A binder for this site on PqqD, a pyrroloquinoline quinone biosynthesis protein from an unclassified Chloroflexota bacterium, faced a mixed chemical problem. The target's strands and helices presented nonpolar side chains to be covered, but among them lay backbone groups and charged residues, which are costly to take out of water unless given new partners.

The target sequence was: MADNGTMKVRHCEGAVWRLIDGEVVVLSPVDISIHALTGCGGRVWELIMEEATVSEIIDAICDEYDVEPQRAQREITEFVNKLAAMKLVEMVPLVSGEVGR

The starting binder was a 125-residue nanobody: EVQLLESGGGLVQPGGSLRLSCAASGRTSNLFLMGWFRQAPGKGREFVATISWNSGSTYYGDSVKGRFTISRDNSKNTAYLQMNSLRAEDTAVYYCAALTLDFRNKERLFGKKYWGQGTQVTVSS

Folding the sequences together gives this model.
Amino acid sequence: MADNGTMKVRHCEGAVWRLIDGEVVVLSPVDISIHALTGCGGRVWELIMEEATVSEIIDAICDEYDVEPQRAQREITEFVNKLAAMKLVEMVPLVSGEVGR
Amino acid sequence: EVQLLESGGGLVQPGGSLRLSCAASGRTSNLFLMGWFRQAPGKGREFVATISWNSGSTYYGDSVKGRFTISRDNSKNTAYLQMNSLRAEDTAVYYCAALTLDFRNKERLFGKKYWGQGTQVTVSS
């Protein structure tokens, strides 16, 4: 899945989320259920608001948390994939000739 | 783990009121949110209301704002849903939900979610 470091991650247009008592809470339209993002999951959510690539997210988490890089790569990739499956984020490839975003 | 038990459902006439309760038991020390979802016959599940366990902040679905009030009693590990001005469209099975957070396990990226068995609310003349 999206373990290519050139994939940009962004929030889906209709994603519903709030900060509740300092924690990110999301409502998944797929299962119509609430989920709380805990640990570094909230920080990952913030980086997605900045439309970071998966590689940039992994680097930031490794810099900010004391976590082994191969583990961060696996867990961040799995987390982002799960958010995409919940239709909360989408992955956009960065390729030559696309819009200069 | 956490077990949730809903009560208070039943049959009521349009315009009437009911109060639902959801008691949490088991490992409740990490409760973060409690709330309700509902599912009417032949329809998808719908968000009704949540309450933050510590701050008491409340959030409501659009279809119930102004008619339903969620509250909690932390000493009894129980959330309440006061349902006023009930309509036929409120007929559904109401499911209690809870989220827990384990702040000591920073490697978890999602909190844990629990569901009750549901309680039937029927609004009929």

Every structure and every effect of a sequence change was inferred by computation, and none was measured. Residues were numbered sequentially along each chain, without an antibody numbering scheme. Each trial mutated the running best, initially the starting nanobody.

Trial 1 made N54D/L109V/K113T. In the binder's CDR2, N54 had grazed target D21. In CDR3, L109 had lain against target C40, G41 and F79 and shared a backbone hydrogen bond with T38, while binder K113 had formed a salt bridge with target D31 and a hydrogen bond with S33. The mutant was predicted to bind less avidly than the running best. It could not be placed reliably on the target, and the three effects could not be separated.

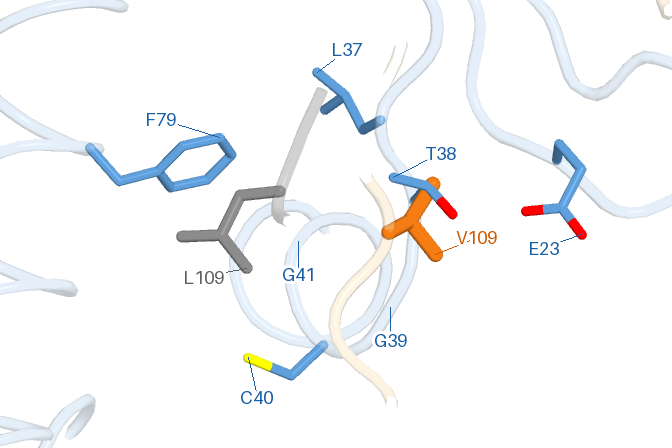
L109V is overlaid on the earlier pose, with the old side chain gray, the new one orange and target residues including T38, C40 and F79 blue. Each close-up shows one of several predicted models, with close polar atoms joined by dashes; only those that persist from model to model count as bonds in the text.

Trial 2 made L101F/L109V/G111A, all in CDR3. Binder L101 had touched target E23 and T38, while L109 and G111 had paired with the backbones of target T38 and A36. The substitutions greatly reduced predicted affinity. No dependable complex emerged; altered bulk around the paired backbones may have disturbed their alignment.

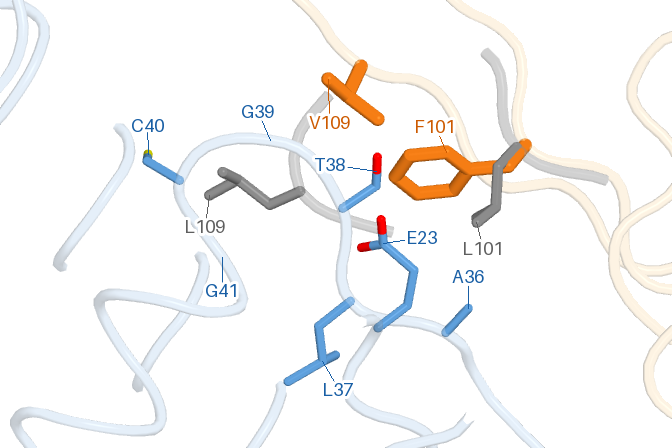
L109V and L101F are overlaid on the earlier pose near target E23, A36 and T38.

Trial 3 combined L33N/N54P/L101I. L33, in CDR1, had covered target I20 and V25, N54 had bordered target D21, and L101 had met target E23 and T38. The prediction was much weaker binding. The new contacts were uncertain, although a polar amide facing nonpolar side chains and a proline constraining CDR2 were both plausible costs.

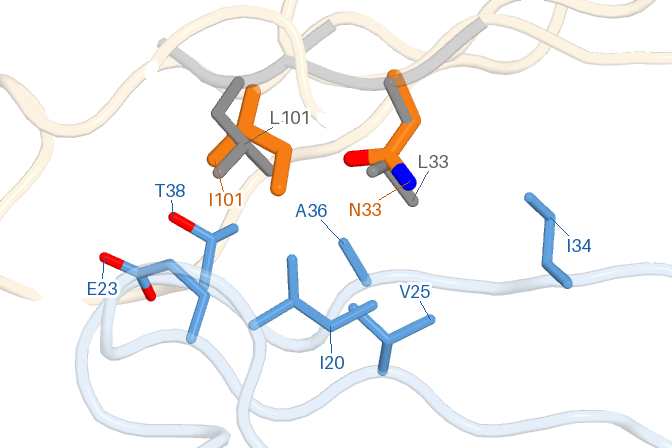
L101I and L33N are superimposed on the earlier pose beside target I20, E23, V25 and T38.

Trial 4 made L109V alone, changing the leucine that had rested on target C40, G41 and F79. The binder was predicted to be far looser than the running best, and its placement was unresolved. Valine is shorter and branches nearer the backbone, so it may have fallen short of this patch or strained the hydrogen bond to target T38. This mutation could have accounted for the losses in trials 1 and 2, though the contacts did not explain why trial 1 suffered less.

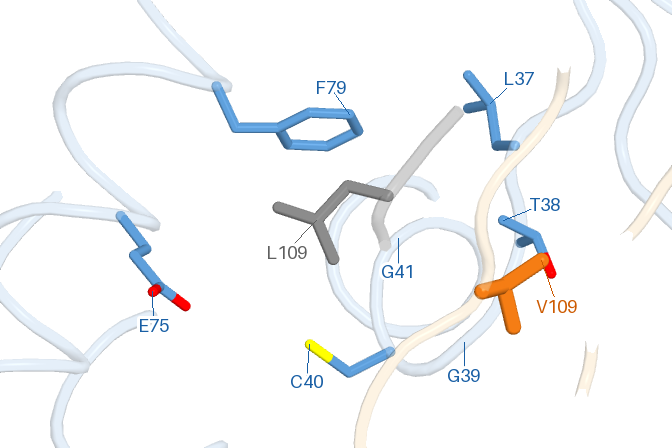
L109V is overlaid on the earlier pose among target T38, C40, G41 and F79.

Trial 5 made F103M, at a CDR3 residue that had only brushed target E23. Carrying it, the binder was expected to attach with about equal firmness, and the mutation was not kept. Methionine made the same glancing contact, suggesting that the aromatic ring had contributed little.

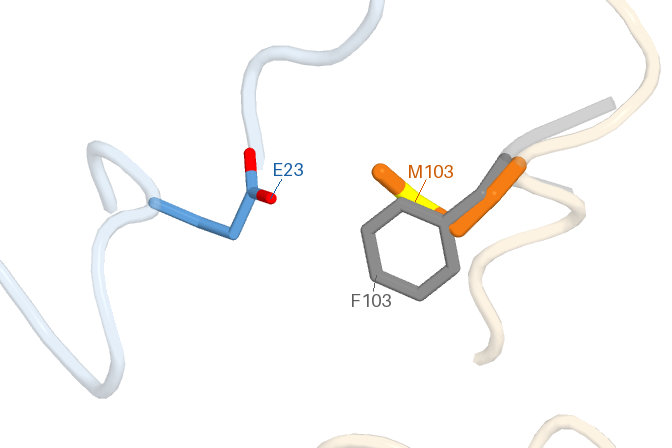
F103M is shown beside target E23.

Trial 6 made F32I/L109Y/F110Y. F32, in CDR1, had covered target I20, E23, V25 and A36. Binder L109 had reached target F79, and its neighbor F110 had nestled among target H35, L37, F79, K82, L83 and M86. Introducing these mutations brought a decline in predicted binding, with no trustworthy geometry. The tyrosines may have crowded the target's helices or buried hydroxyl groups without partners.

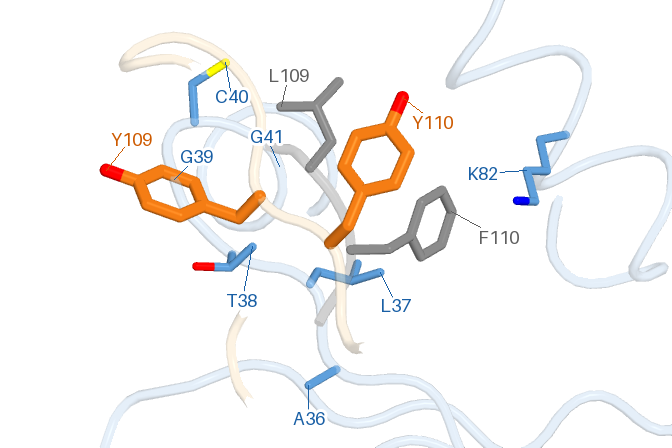
L109Y and F110Y are laid onto the earlier pose near target L37, C40 and K82.

Trial 7 made S55T/K106S/K113Y. S55, in CDR2, had hydrogen-bonded to target D21; in CDR3, K106 had skimmed target G39 and K113 had engaged target D31 and S33. The mutant was expected to bind less avidly than the running best. Its contacts could not be assigned with confidence, but the larger threonine or tyrosine may have fitted its polar surroundings poorly.

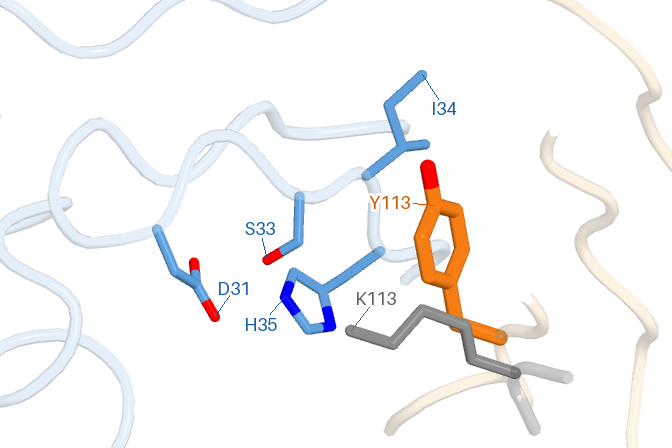
K113Y is shown with target D31, S33, I34 and H35.

Trial 8 combined S55G/L99G/E107P. S55 had bonded to target D21, and in CDR3, L99 had rested on target I34 and H35 while E107 formed a salt bridge with target R71. The substitutions sharply reduced computed affinity and left no reliable pose. Together they removed a hydroxyl, a nonpolar side chain and a charge, any of which might have mattered.

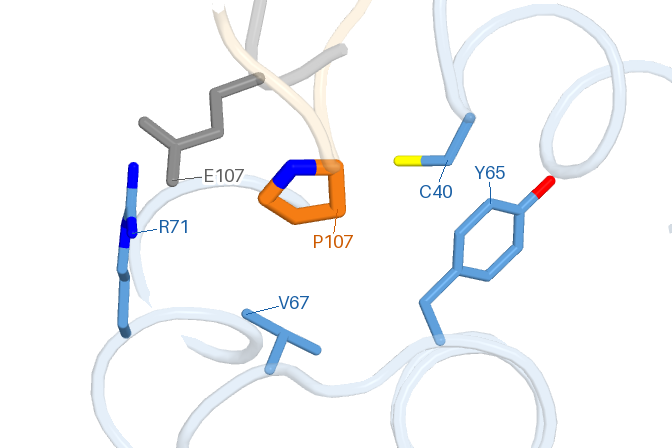
E107P is overlaid on the earlier pose near target C40, Y65, V67 and R71.

Trial 9 made L33M/L99D/K106R. The old residues had touched, respectively, target I20 and V25, target I34 and H35, and, faintly, target G39. The prediction was weaker binding. Binder M33 preserved the leucine's contacts, but D99 scarcely reached target I34 and R106 found no steady partner. Elsewhere, E107 stopped packing against target R71, and K113 traded its bonds to target D31 and S33 for one to the I34 backbone. A short, charged aspartate on a largely nonpolar surface seemed the likeliest cause, although it was not tested alone.

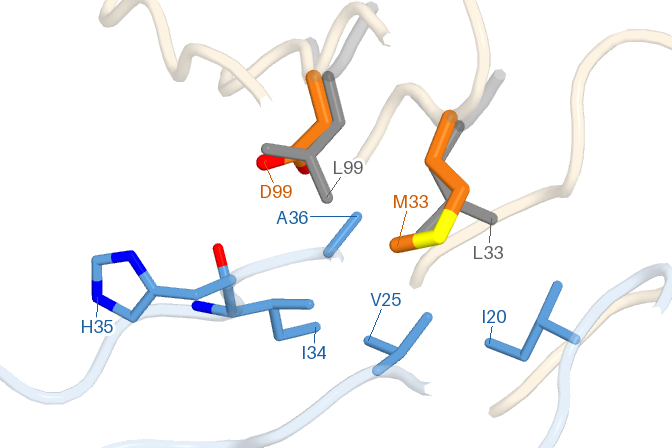
L33M and L99D are shown with target I20, V25, I34 and H35.

Trial 10 made N54Y/L99Y/D102Y. N54 had grazed target D21, L99 had covered target I34 and H35, and D102, in CDR3, had lacked a lasting contact. The binder was modelled as far looser than the running best. With no settled pose, one possible explanation was that tyrosine needed more room than binder position 99 offered.

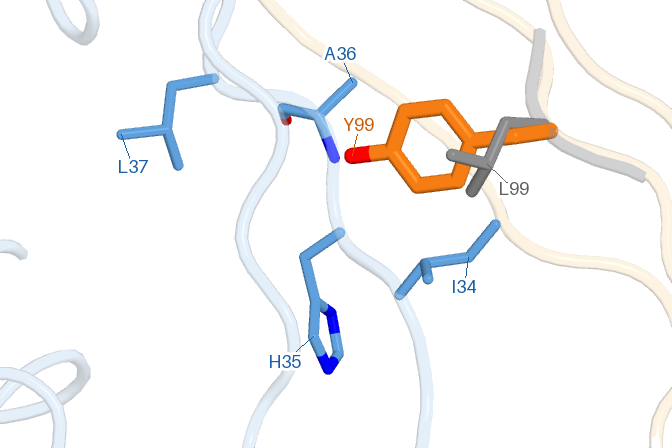
L99Y is superimposed on the earlier pose beside target I34, H35 and A36.

Trial 11 made F32M/S55K/K113H, one mutation in each CDR. F32 had covered the patch around target I20 and V25, S55 had bonded to target D21, and K113 had paired with target D31. Carrying these changes, the binder was predicted to attach much less firmly, and its position was uncertain. Loss of the broad ring may have mattered, as may a lysine too long to replace serine's hydrogen bond despite its complementary charge.

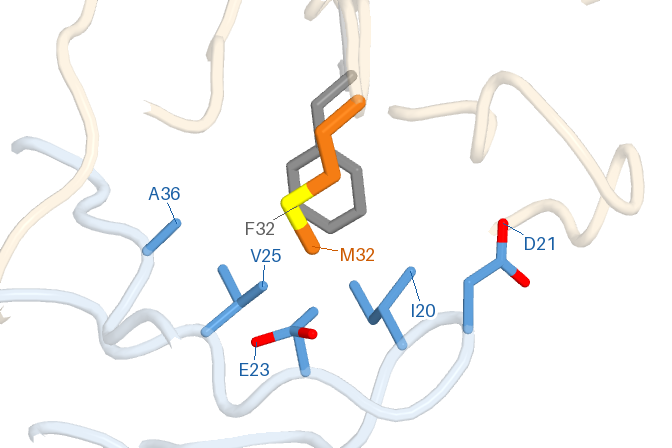
F32M is shown with target I20, E23, V25 and A36.

Trial 12 made Y59N/F110N/K113R. Y59, in CDR2, had leaned on target R18 and I20, F110 had occupied the pocket around target L37 and F79, and K113 had met target D31 and S33. Introducing the set brought a steep decline in predicted binding. No credible complex was obtained, but exchanging two rings for small amides probably sacrificed nonpolar packing.

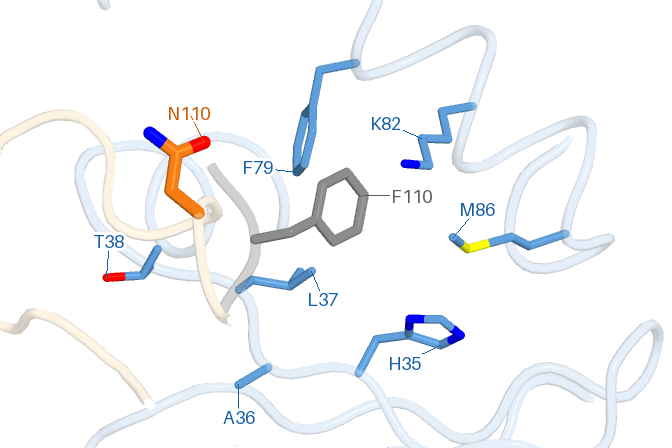
F110N is laid onto the earlier pose among target H35, L37, F79, K82 and M86.

Trial 13 combined D102Q/F110A/K113L. D102 had had no steady partner, F110 had spanned the target's strand and helix, and K113 had bonded to target D31 and S33. The mutant was predicted to bind far less avidly than the running best. Its contacts were unresolved, though alanine would presumably have left most of the phenylalanine's pocket empty.

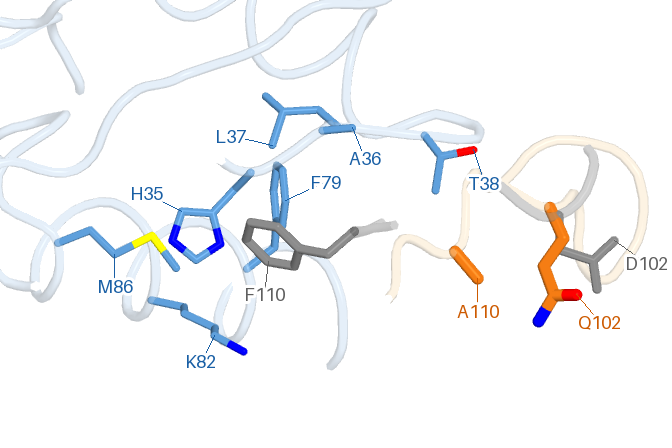
F110A and D102Q are overlaid on the earlier pose with target H35, L37, F79 and M86.

Trial 14 made L33F/L109Y/F110L. L33 had touched target I20 and V25, while L109 and F110 had both met target F79. The substitutions reduced predicted affinity and gave no dependable placement. All three side chains remained largely hydrophobic, suggesting that shape also mattered at one or more of these positions.

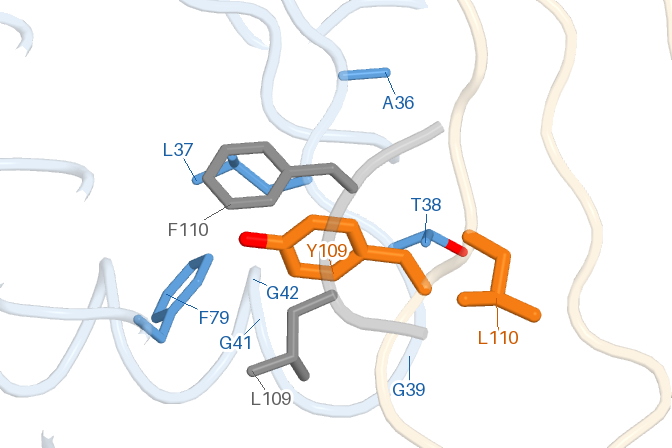
L109Y and F110L are superimposed on the earlier pose near target L37, T38, G41 and F79.

Trial 15 made S52P/L99F/L101F. S52, in CDR2, had hydrogen-bonded to target D21, L99 had lain on target I34 and H35, and L101 on target E23 and T38. The prediction was much weaker binding, with the geometry in doubt. Proline removed a hydrogen-bond donor, and the two rings may have been too bulky to lie against the target.

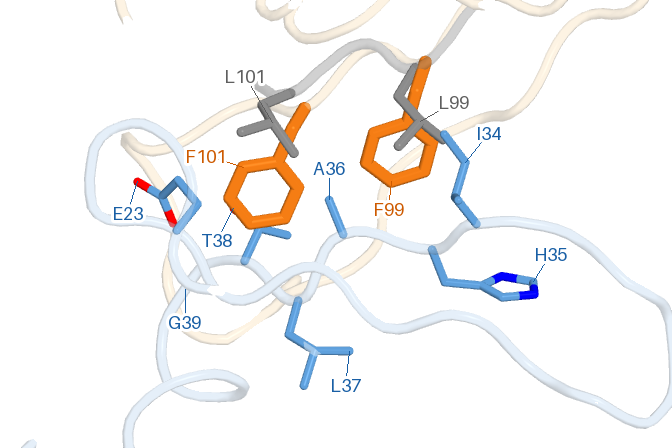
L99F and L101F are overlaid on the earlier pose beside target E23, I34, H35 and T38.

Trial 16 made N30D/F103P/K113S. N30, in CDR1, had made no steady contact, F103 had brushed target E23, and K113 had bonded to target D31 and S33. The binder was predicted to be tighter than the running best and replaced it. Binder S113 hydrogen-bonded to the backbone of target I34, while D30 and P103 had no lasting partners. Binder L101 gained contact with target A36; binder L33, F37 and R45 lost their links to target V25, S33 and D31, respectively. A short serine may have suited the target strand, or proline may have stiffened CDR3, but no mutation could be credited alone.

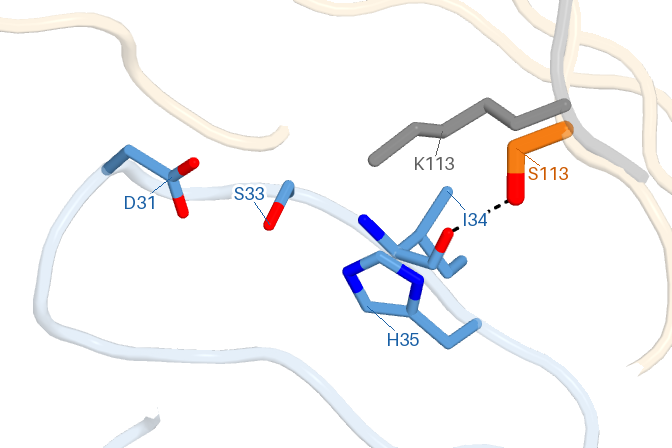
K113S is shown with target D31, S33, I34 and H35.

Trial 17 added E107D to N30D/F103P/K113S. The glutamate had both lain against target R71 and formed a salt bridge with it. Carrying E107D, the binder was predicted to attach more firmly, and the mutation was kept. Aspartate retained the salt bridge without the packing. Being one methylene shorter, it may have given up less freedom of motion in forming the same charge pair.

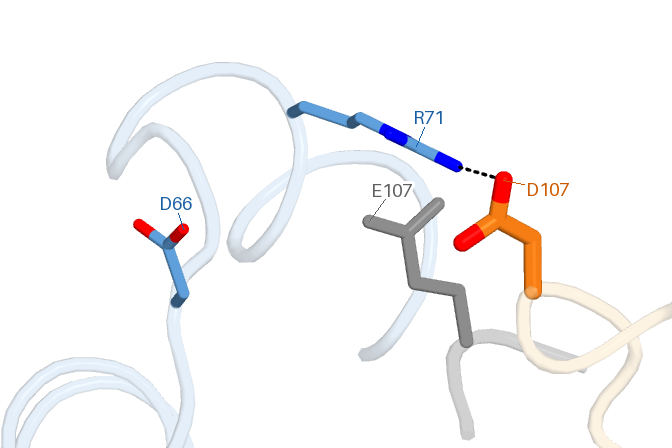
E107D is shown with target D66 and R71.

The best design overall was N30D/F103P/E107D/K113S. It was predicted to bind far better than the starting nanobody, with moderate confidence in the modelled interface.

Its sequence was: EVQLLESGGGLVQPGGSLRLSCAASGRTSDLFLMGWFRQAPGKGREFVATISWNSGSTYYGDSVKGRFTISRDNSKNTAYLQMNSLRAEDTAVYYCAALTLDPRNKDRLFGKSYWGQGTQVTVSS

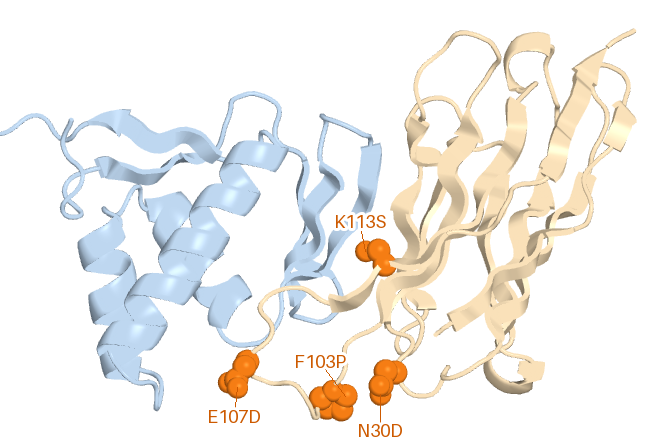
The final complex is shown with the target pale blue, the binder pale orange and the side chains that differ from the start as orange spheres.

The predictions favored a binder whose CDR3 paired with the target backbone, through binder L109 and G111 opposite target T38 and A36. Leucine at 109 had the most direct support, since valine alone caused a large predicted loss. Combined mutations suggested keeping binder F110 in the pocket around target L37, F79 and M86, and medium-sized leucines at binder positions 99 and 101. They were also consistent with keeping binder F32, L33 and Y59 around target I20, and the small hydroxyls of S52 and S55 at target D21. The binder's framework residues F37, R45 and W115 covered target L27 and I32 through I34, but were never varied.

Among the polar contacts, the predictions favored short side chains: aspartate at binder 107 facing target R71 and, in company with D30 and P103, serine at 113 facing the backbone of target I34. They disfavored valine at 109 and combinations that shrank, enlarged or added polarity to the central nonpolar side chains.